# A minibinder for a Fusarium alpha/beta hydrolase fold-3 protein

Target sequence: MMSSLPENLLQALMTLGDPNADIVTKRKALSDAEHLGLDALRPIPSDFEEFWVDIKLSDGWVSKTLIIKPKDTSSKPCPLIVFFHGGGYSMGEPLSVFRPGIDWAKAYGAVVALPSYKLAPEDPFPAAMHGSWEVLVHLSKVAEKDFGAKLDGPDGGFVIGGCSAGGGVSAALLGIHAFGDGGRDHVKLAKPLTGAFINTPVLAVADIIPEKYKGLWISREENAISEGITTEGINQFLQDFNPDYHSPWFSPLNAVAQCEDVNKAAASCPRVYIQTGHFDPLRDDGIVLGRLLSDLGVEVKEDCFSEDGHVGWTTMGIDAKTPGVPECTMNGMGWLLGK

Starting binder sequence: GDELFELLDEYLDASAEAAVNKKYDKKFKKKQKKLMKLLEEIDENGEDFDADEITEFLIKKLKKIKNKNQKVNLAMVLGAVIVLFVIIRIIKKR

This is the structural model for those sequences.
């Protein structure tokens, strides 16, 4: 029983903040800190289960994916939610998003999949996006049989999402699904997406912002130094990730810009729920996406958290400052699921 | 109170120095150890502090570090500051 701040938590956090610790050490430190926070979230309810699955990619790399689901999936349809973790494309793991995952599983009787993806610098862009697409293709084919998910129909669903860098992953994959890869062939999902939950995404640089939205994209300067993240920090992790900034695999802004019949594509785009923090340097990446999709007729719902900067999920018990963020997170997923 | 702000100031300066030149890593590690001990004491004793005031201090300090040395960018010290935000919020919640 903890009567004081655990020494190993403080040590892990201080290691994570060490400017000279290598990336492998920092990843372990983050994992250690988040695992200490998981004790408060477990055991999960006895009518639910959690387990790891291995999803092998075409190049032999394995996405270790955490599944959280009802033990009984036959009594009611169980929608599929696939949620991608943050960490600047260089850190993080599926357990970073366990809290929203378990809460959604409980509230909606959902099958929740929390995949890992390849990390920079070992695997720069487009590895995270391409690998995560292969995970989605796999889950679209097997999740009904293997996990009892129901991806379509009135009470089913196939929702993707993510936070921060994972918000970037999910937004890019939404763009590929709805608007394509600049006319190039790509493997299709076996079932279409029915929604996207996009939290505090990174998905833009100045060069790709459409002219009509450039006036909206000011938060990198306005909020350059903010609690939890800075614009220089974002520029650094993007340098390490080394994206092709004009690729549809980097951003849905590019998928839309390169789409042959964008209005037809938008008519089939699923609902999108976007969360942003008012003081976040990344705020306007989400705002621009929301405006672009709304202008194309896509159903978009947005919450901008007035008291918060870069709002992510952690297992360490840190709450958002804005009242009602947990409610928005639950209600936003409910809206995507038609509940 | 004032002891925490002084040590936060020294810790972040040492972090910036160590980020630019690894020969200062031992100095940084000594400041880190002192700060850890103080944070443990604050938590154990239930000492009162204003988390928003500390947040403002950390943001102002980042600006000073950037203005003082162009070789330092905020990404070099961002990890240290993020961790401090996290630790302060955890202690305050307890």
């Amino acid at each position: 029983m903890m009567s004081s701040l655990p020494e190993n938590l403080l040590q892990a956090l201080m290691t994570l903040g060490d400017p000279n610790a290598d990336i492998v050490t920092k990843r372990k430190a983050l994992s250690d800190a988040e695992h200490l926070g998981l004790d408060a979230l477990r055991p999960i309810p006895s009518d639910f289960e959690e387990f790891w699955v291995d999803i092998k990619l075409s190049d032999g790399w394995v996405s270790k994916t955490l599944i959280i689901k009802p033990k009984d999936t036959s009594s009611k349809p169980c929608p599929l939610i696939v949620f991608f973790h943050g960490g600047g494309y260089s850190m993080g793991e599926p357990l970073s998003v366990f809290r929203p995952g378990i809460d959604w599983a409980k509230a909606y009787g959902a099958v929740v999949a929390l995949p890992s993806y390849k990390l920079a610098p070992e695997d720069p862009f487009p590895a995270a996006m391409h690998g995560s697409w292969e995970v989605l293709v796999h889950l679209s084919k097997v999740a009904e049989k293997d996990f009892g998910a129901k991806l379509d129909g009135p009470d089913g669903g196939f929702v993707i999402g993510g936070c921060s860098a994972g918000g970037g992953v999910s937004a890019a994959l939404l763009g590929i699904h709805a608007f394509g890869d600049g006319g190039r062939d790509h493997v299709k999902l076996a079932k279409p997406l029915t929604g996207a939950f996009i939290n505090t995404p990174v998905l833009a640089v100045a060069d790709i912002i459409p002219e009509k939205y450039k006036g909206l994209w000011i938060s990198r300067e306005e909020n350059a130094i903010s609690e939890g993240i800075t614009t220089e920090g974002i520029n650094q992790f993007l340098q390490d990730f080394n994206p092709d900034y004009h690729s549809p695999w980097f951003s849905p802004l590019n998928a839309v810009a390169q789409c042959e019949d964008v209005n037809k594509a938008a008519a089939s785009c699923p609902r999108v729920y976007i969360q942003t923090g008012h003081f976040d340097p990344l705020r306007d990446d989400g705002i621009v996406l929301g405006r672009l999709l709304s202008d194309l007729g896509v159903e978009v719902k947005e919450d901008c958290f007035s008291e918060d900067g870069h709002v992510g999920w952690t297992t360490m018990g840190i709450d958002a400052k804005t009242p009602g963020v947990p409610e928005c997170t639950m209600n936003g997923m409910g809206w995507l699921l038609g509940k | 109170g004032d002891e925490l702000f002084e040590l936060l100031d020294e810790y972040l300066d040492a972090s910036a120095e160590a980020a630019v030149n690894k020969k200062y890593d031992k100095k940084f590690k000594k400041k880190q150890k002192k700060l850890m001990k103080l944070l443990e004491e604050i938590d154990e004793n239930g000492e009162d502090f204003d988390a928003d005031e500390i947040t403002e201090f950390l943001i102002k300090k980042l600006k000073k570090i950037k203005n003082k040395n162009q070789k330092v960018n905020l990404a070099m010290v961002l990890g240290a500051v993020i961790v401090l935000f996290v630790i302060i919020r955890i202690i305050k919640k307890r």

The target was an alpha/beta hydrolase fold-3 domain-containing protein from the Fusarium solani species complex, and the binder was a 94-residue minibinder with four helices. All structures and binding outcomes described here were computed rather than measured.

The site centred on the target's N-terminal region, where Leu10, Leu13 and Met14 formed a hydrophobic helical face between loops carrying Leu5 and Asp18 to Asn20. It also took in target residues from Ile225 to Gln236 and a loop from Gly317 to Lys321. Binder helices 1 and 2 met the N-terminal region, helix 3 lay near target Ile225, and helix 4 touched all three segments.

A script chose the edits. Each mutant was made from, and compared with, the best design so far, called the reference.

## Helix 2 and the target's N-terminal helix

When it came to M36D, E40R and R89H together, predicted binding got worse. Binder Met36 had rested against target Leu10, Gln11 and Met14, whereas the short, charged Asp36 only grazed Leu10. Binder Arg40 turned a like-charge pairing with target Glu7 into a salt bridge. Binder Arg89 had formed a salt bridge to target Glu227 and a hydrogen bond to the Asp319 backbone, and His89 gave these up for contact with target Leu5.

The pose also shifted, and binder Lys66 and Leu74 lost their polar links to target Glu232. The losses probably outweighed the new salt bridge, although no single edit could be blamed. The starting design remained the reference.

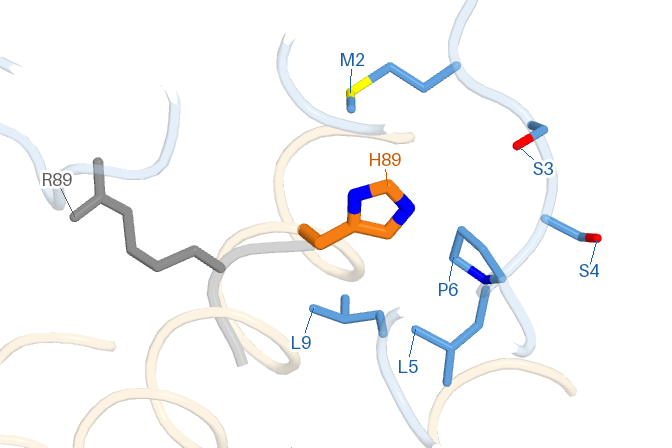
R89H near target Ser4, Leu5 and Leu9, with the old binder laid onto the new pose, the old side chain gray, the new one orange and target residues blue. Only one of the repeated predictions is pictured each time, with dashes for its possible hydrogen bonds; the text goes by what most predictions agree on, which may be fewer bonds.

Predicted affinity for the M36W mutant went down sharply. Binder Met36 had fitted against target Leu10, Gln11 and Met14, but with tryptophan the binder could not be placed reliably. A rigid indole may have been too bulky for a space that suited flexible methionine. The edit was dropped.

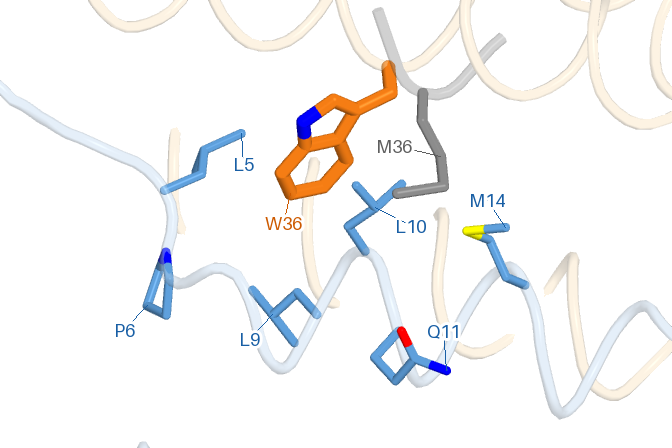
M36W with target Leu10, Gln11 and Met14.

The L39F mutant looked like an improvement in the predictions. Binder Leu39 had only brushed target Leu10 and Met14, while Phe39 packed against Leu10. The larger ring plausibly filled a gap over this hydrophobic face, enough to offset the loosening of binder Leu35 from target Met14. L39F was carried forward into the new reference.

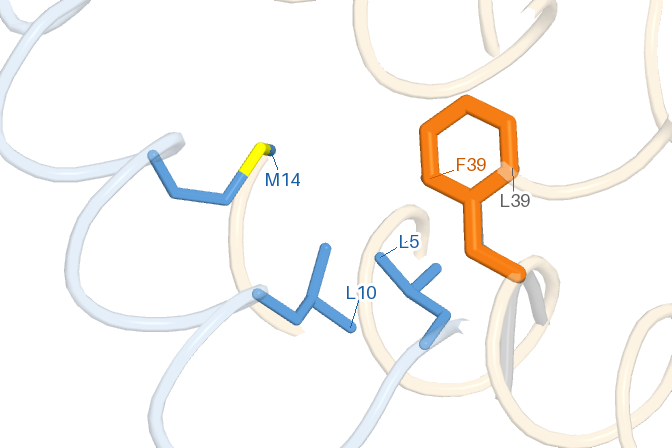
L39F with target Leu5, Leu10 and Met14.

## The target's Asp18 loop and adjoining hydrophobic face

With A19Q, D25A and V86I in place, predicted binding fell steeply. In the reference, binder Ala19 touched target Pro19, binder Asp25 hydrogen-bonded to target Asn20 despite lying near the like-charged Asp18, and binder Val86 sat against target Leu13 and Ile318. The mutant gave no dependable pose. Crowding by the larger side chains or loss of the hydrogen bond could have contributed, but the effects were not separated. None of these edits was kept.

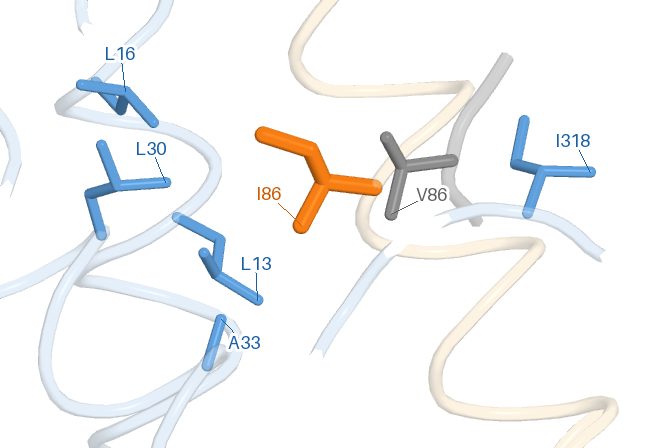
V86I with target Leu13, Leu16 and Ile318.

Relative to the reference, F28Y, E40K and M76K together strengthened the predicted association with the target. Binder Tyr28 kept the contacts that phenylalanine had made with target Asp18 and Pro19. Binder Lys40 stayed on target Leu10 and also lay against Glu7, replacing a negative charge beside that acidic residue, though without a salt bridge. Binder Lys76 settled onto target Pro19, which methionine had hardly reached.

Packing was lost between binder Ala19 and target Pro19, and between binder Leu74 and target Ile225. Relief of charge repulsion was one plausible source of the gain, but no edit was tested alone. All three joined L39F in the reference.

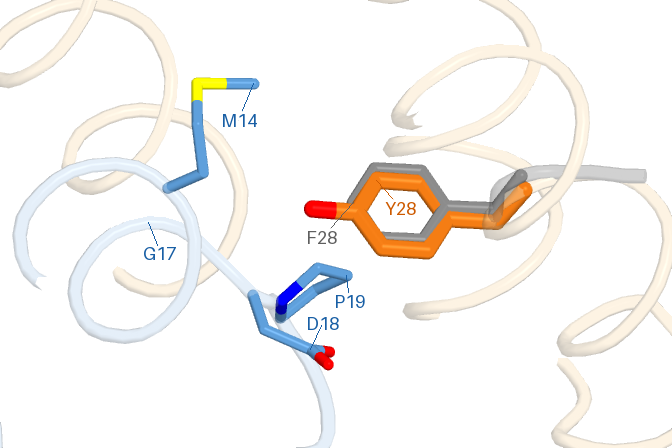
F28Y with target Gly17, Asp18 and Pro19.

When it came to M36L, modelled binding got worse. Binder Leu36 still met target Leu10 and Gln11 but no longer reached Met14. Binder Phe39 also came off target Leu10, and binder Asp43 lost hydrogen bonds to target Ser3 and the Ser4 backbone. New contacts from binder Leu35 and Arg94 apparently did not compensate. Together with the aspartate and tryptophan mutants, this suggested that position 36 suited a long, unbranched hydrophobic side chain. Met36 stayed.

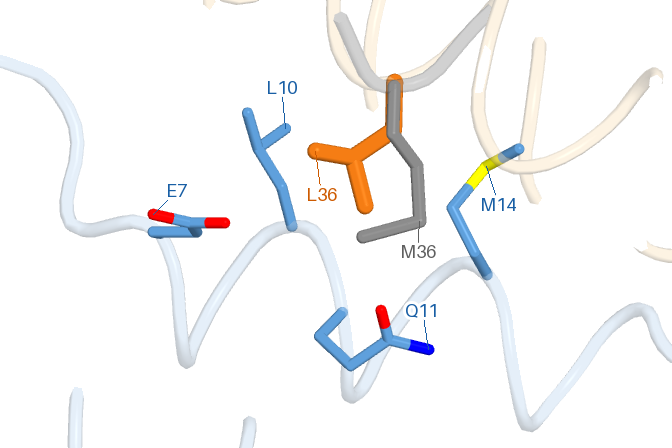
M36L with target Glu7, Leu10, Gln11 and Met14.

## The binder's ends and the target's Asp319 loop

Predicted affinity for the K93S mutant stayed about the same. Binder Lys93 had made a salt bridge with target Asp319 and a hydrogen bond to the Gly317 backbone, while Ser93 held no lasting contact. Binder Ile90 also lost its packing against target Ser4. Polar contacts near a chain end may add little because water competes for them. The reference kept Lys93.

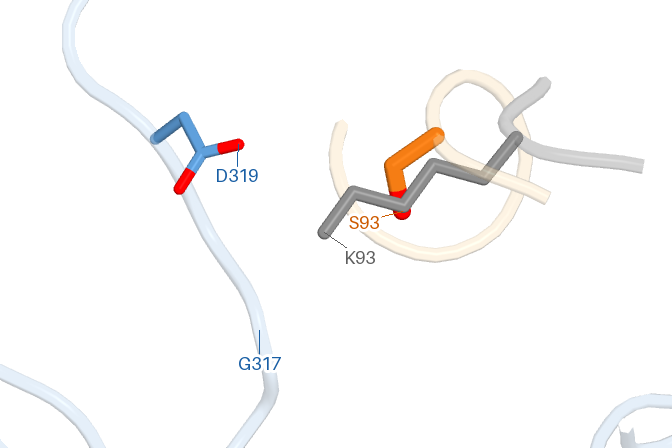
K93S with target Gly317 and Asp319.

The E3K mutant looked like a wash in the predictions. Neither glutamate nor lysine at binder position 3 engaged the target steadily, which probably explained why reversing the charge mattered so little. Binder Ile90 slipped off target Leu5 at no evident cost, and the reference was unchanged.

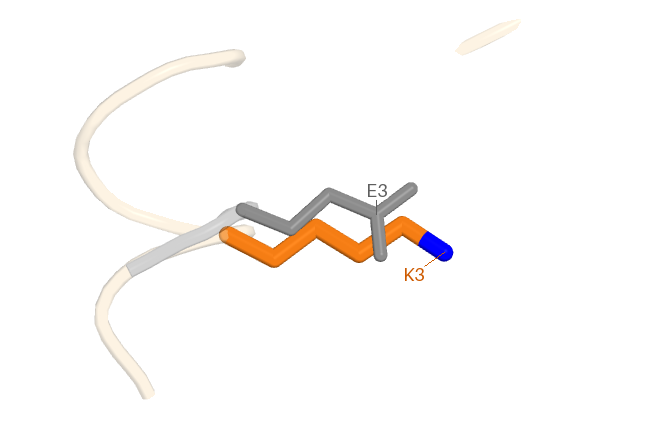
E3K on the binder, with no target residue near enough to be drawn.

## Contacts along the target from Leu5 to Asn20

With A19V, K40G and I91T in place, computed binding fell a long way. Binder Ala19 had lightly touched target Pro19 and Asn20, binder Lys40 had lain against target Glu7 and Leu10, and binder Ile91 had covered target Leu5. No trustworthy complex emerged for the mutant. Glycine removes a side chain and tends to destabilize helices, threonine offers less hydrophobic surface than isoleucine, and valine adds bulk, so any of the edits might have contributed. All were discarded.

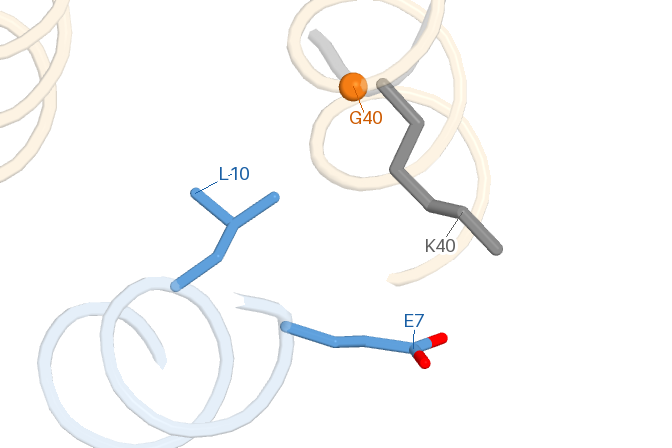
K40G with target Glu7 and Leu10.

Relative to the reference, G79S did not appreciably alter the predicted association. Binder Gly79 had made only glancing contact with target Gly17, and Ser79 packed against it. There seemed to be room for a small side chain but little reward for adding one. Gly79 was retained.

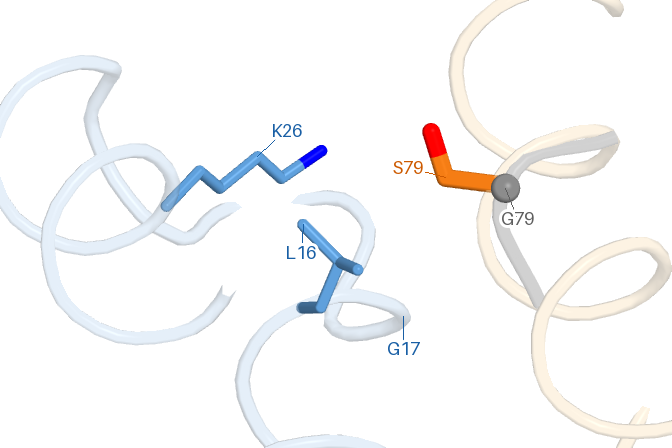
G79S with target Leu16, Gly17 and Lys26.

## Helices 3 and 4 beside target Ile225 and Ile318

When it came to L78M, I82Q and R89D, predicted binding got far worse. In the reference, binder Leu78 rested on target Ile229 and Thr230, and binder Ile82 on target Gly228. Binder Arg89 lay against target Ile318 and hydrogen-bonded to the Asp319 backbone.

The mutant's placement was too uncertain for its contacts to be read. Glutamine may have been too polar for a packing position, and aspartate may have been repelled by target Asp319, but neither effect was isolated from that of Met78. The reference stood.

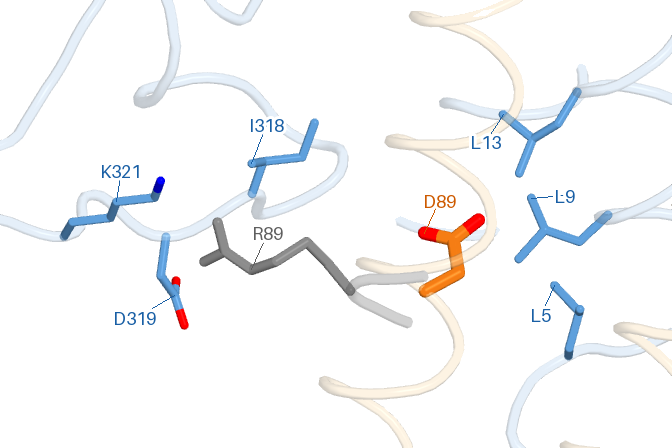
R89D near target Ile318, Asp319 and Lys321, with the mutant laid onto the earlier design's pose.

Predicted affinity for the K63V mutant was essentially unchanged. The long side chain of binder Lys63 had leaned on target Ile225, which the shorter Val63 scarcely reached. Elsewhere, binder Asp25 gained a hydrogen bond to target Asn20. Either the lost packing was minor or the two changes offset each other. The edit was not carried forward.

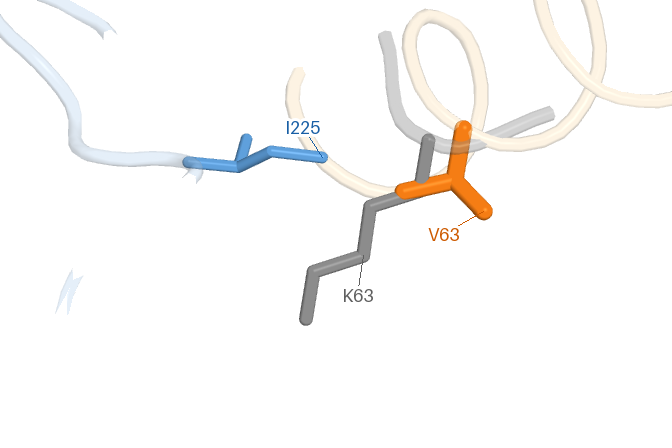
K63V with target Ile225.

## Helix 2 beside target Met14 and Ser4

The L35W mutant looked like a large step backward in the predictions. Binder Leu35 had only skimmed target Met14, and Trp35 found no steady contact. Along the same helix, binder Met36 lost target Gln11, binder Lys40 lost target Glu7, and binder Asp43 lost its hydrogen bond to target Ser3. Binder Asp25 and Lys76 did gain hydrogen bonds to target Asn20. The bulky ring may have disturbed the seating of helix 2, though the contacts did not fully explain the size of the drop. Leu35 stayed.

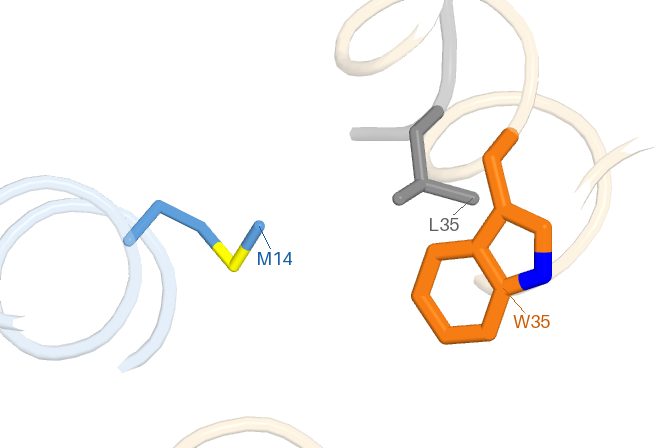
L35W with target Met14.

With D43N in place, predicted binding stayed about level. Binder Asp43 had hydrogen-bonded to target Ser3 and Ser4 and to the backbone of Ser4 and Leu5. Asn43 kept a hydrogen bond to Ser4 and the packing against Leu5, suggesting that the fuller network was dispensable. The reference kept Asp43.

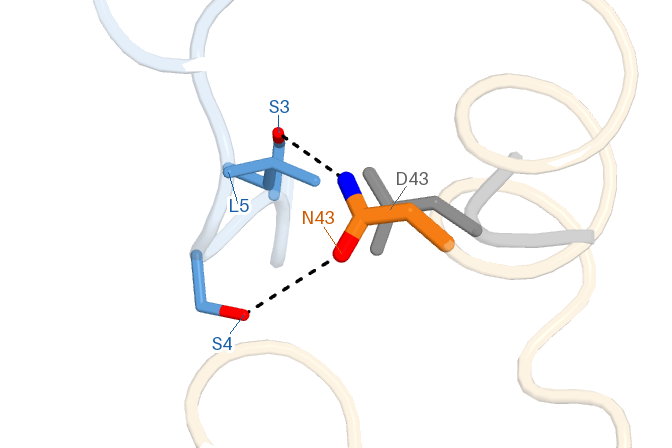
D43N with target Ser3, Ser4 and Leu5.

## The whole interface

The best design overall carried F28Y, L39F, E40K and M76K. It was predicted to bind far better than the starting design, and its interface was modelled with confidence.

Final binder sequence: GDELFELLDEYLDASAEAAVNKKYDKKYKKKQKKLMKLFKEIDENGEDFDADEITEFLIKKLKKIKNKNQKVNLAKVLGAVIVLFVIIRIIKKR

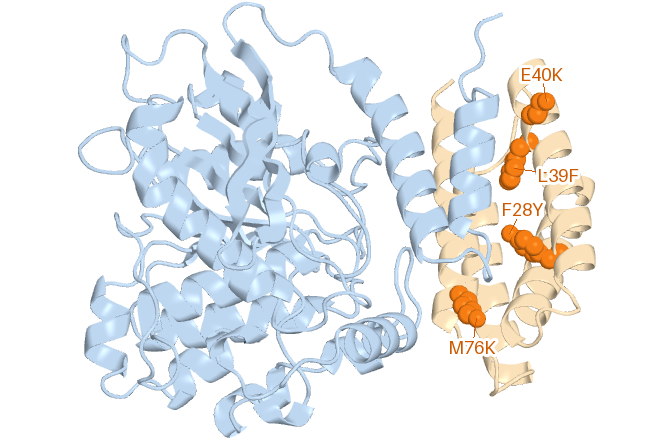
The final complex, with the target pale blue, the binder pale orange and the side chains changed by F28Y, L39F, E40K and M76K as orange spheres.

The predictions favored well-fitted hydrophobic cover over target Leu10, Leu13 and Met14. On the binder, this meant flexible methionine at 36 and phenylalanine at 39, alongside Val83, Val86 and Ile87, whose importance was inferred mainly from contacts. Binder Tyr28 and Lys76 at target Pro19, with Lys40 beside target Glu7, were favored as a set. Keeping binder Leu78, Ile82 and Arg89 was also favored, though only combined edits tested them.

Binder positions 3, 43, 63, 79 and 93 tolerated the edits tried without predicted gain. The predictions argued against tryptophan at 35 or 36 and against shortening Met36. Less certainly, they disfavored glycine at 40, polar replacements for Ile82 or Ile91, and an acidic residue at 89.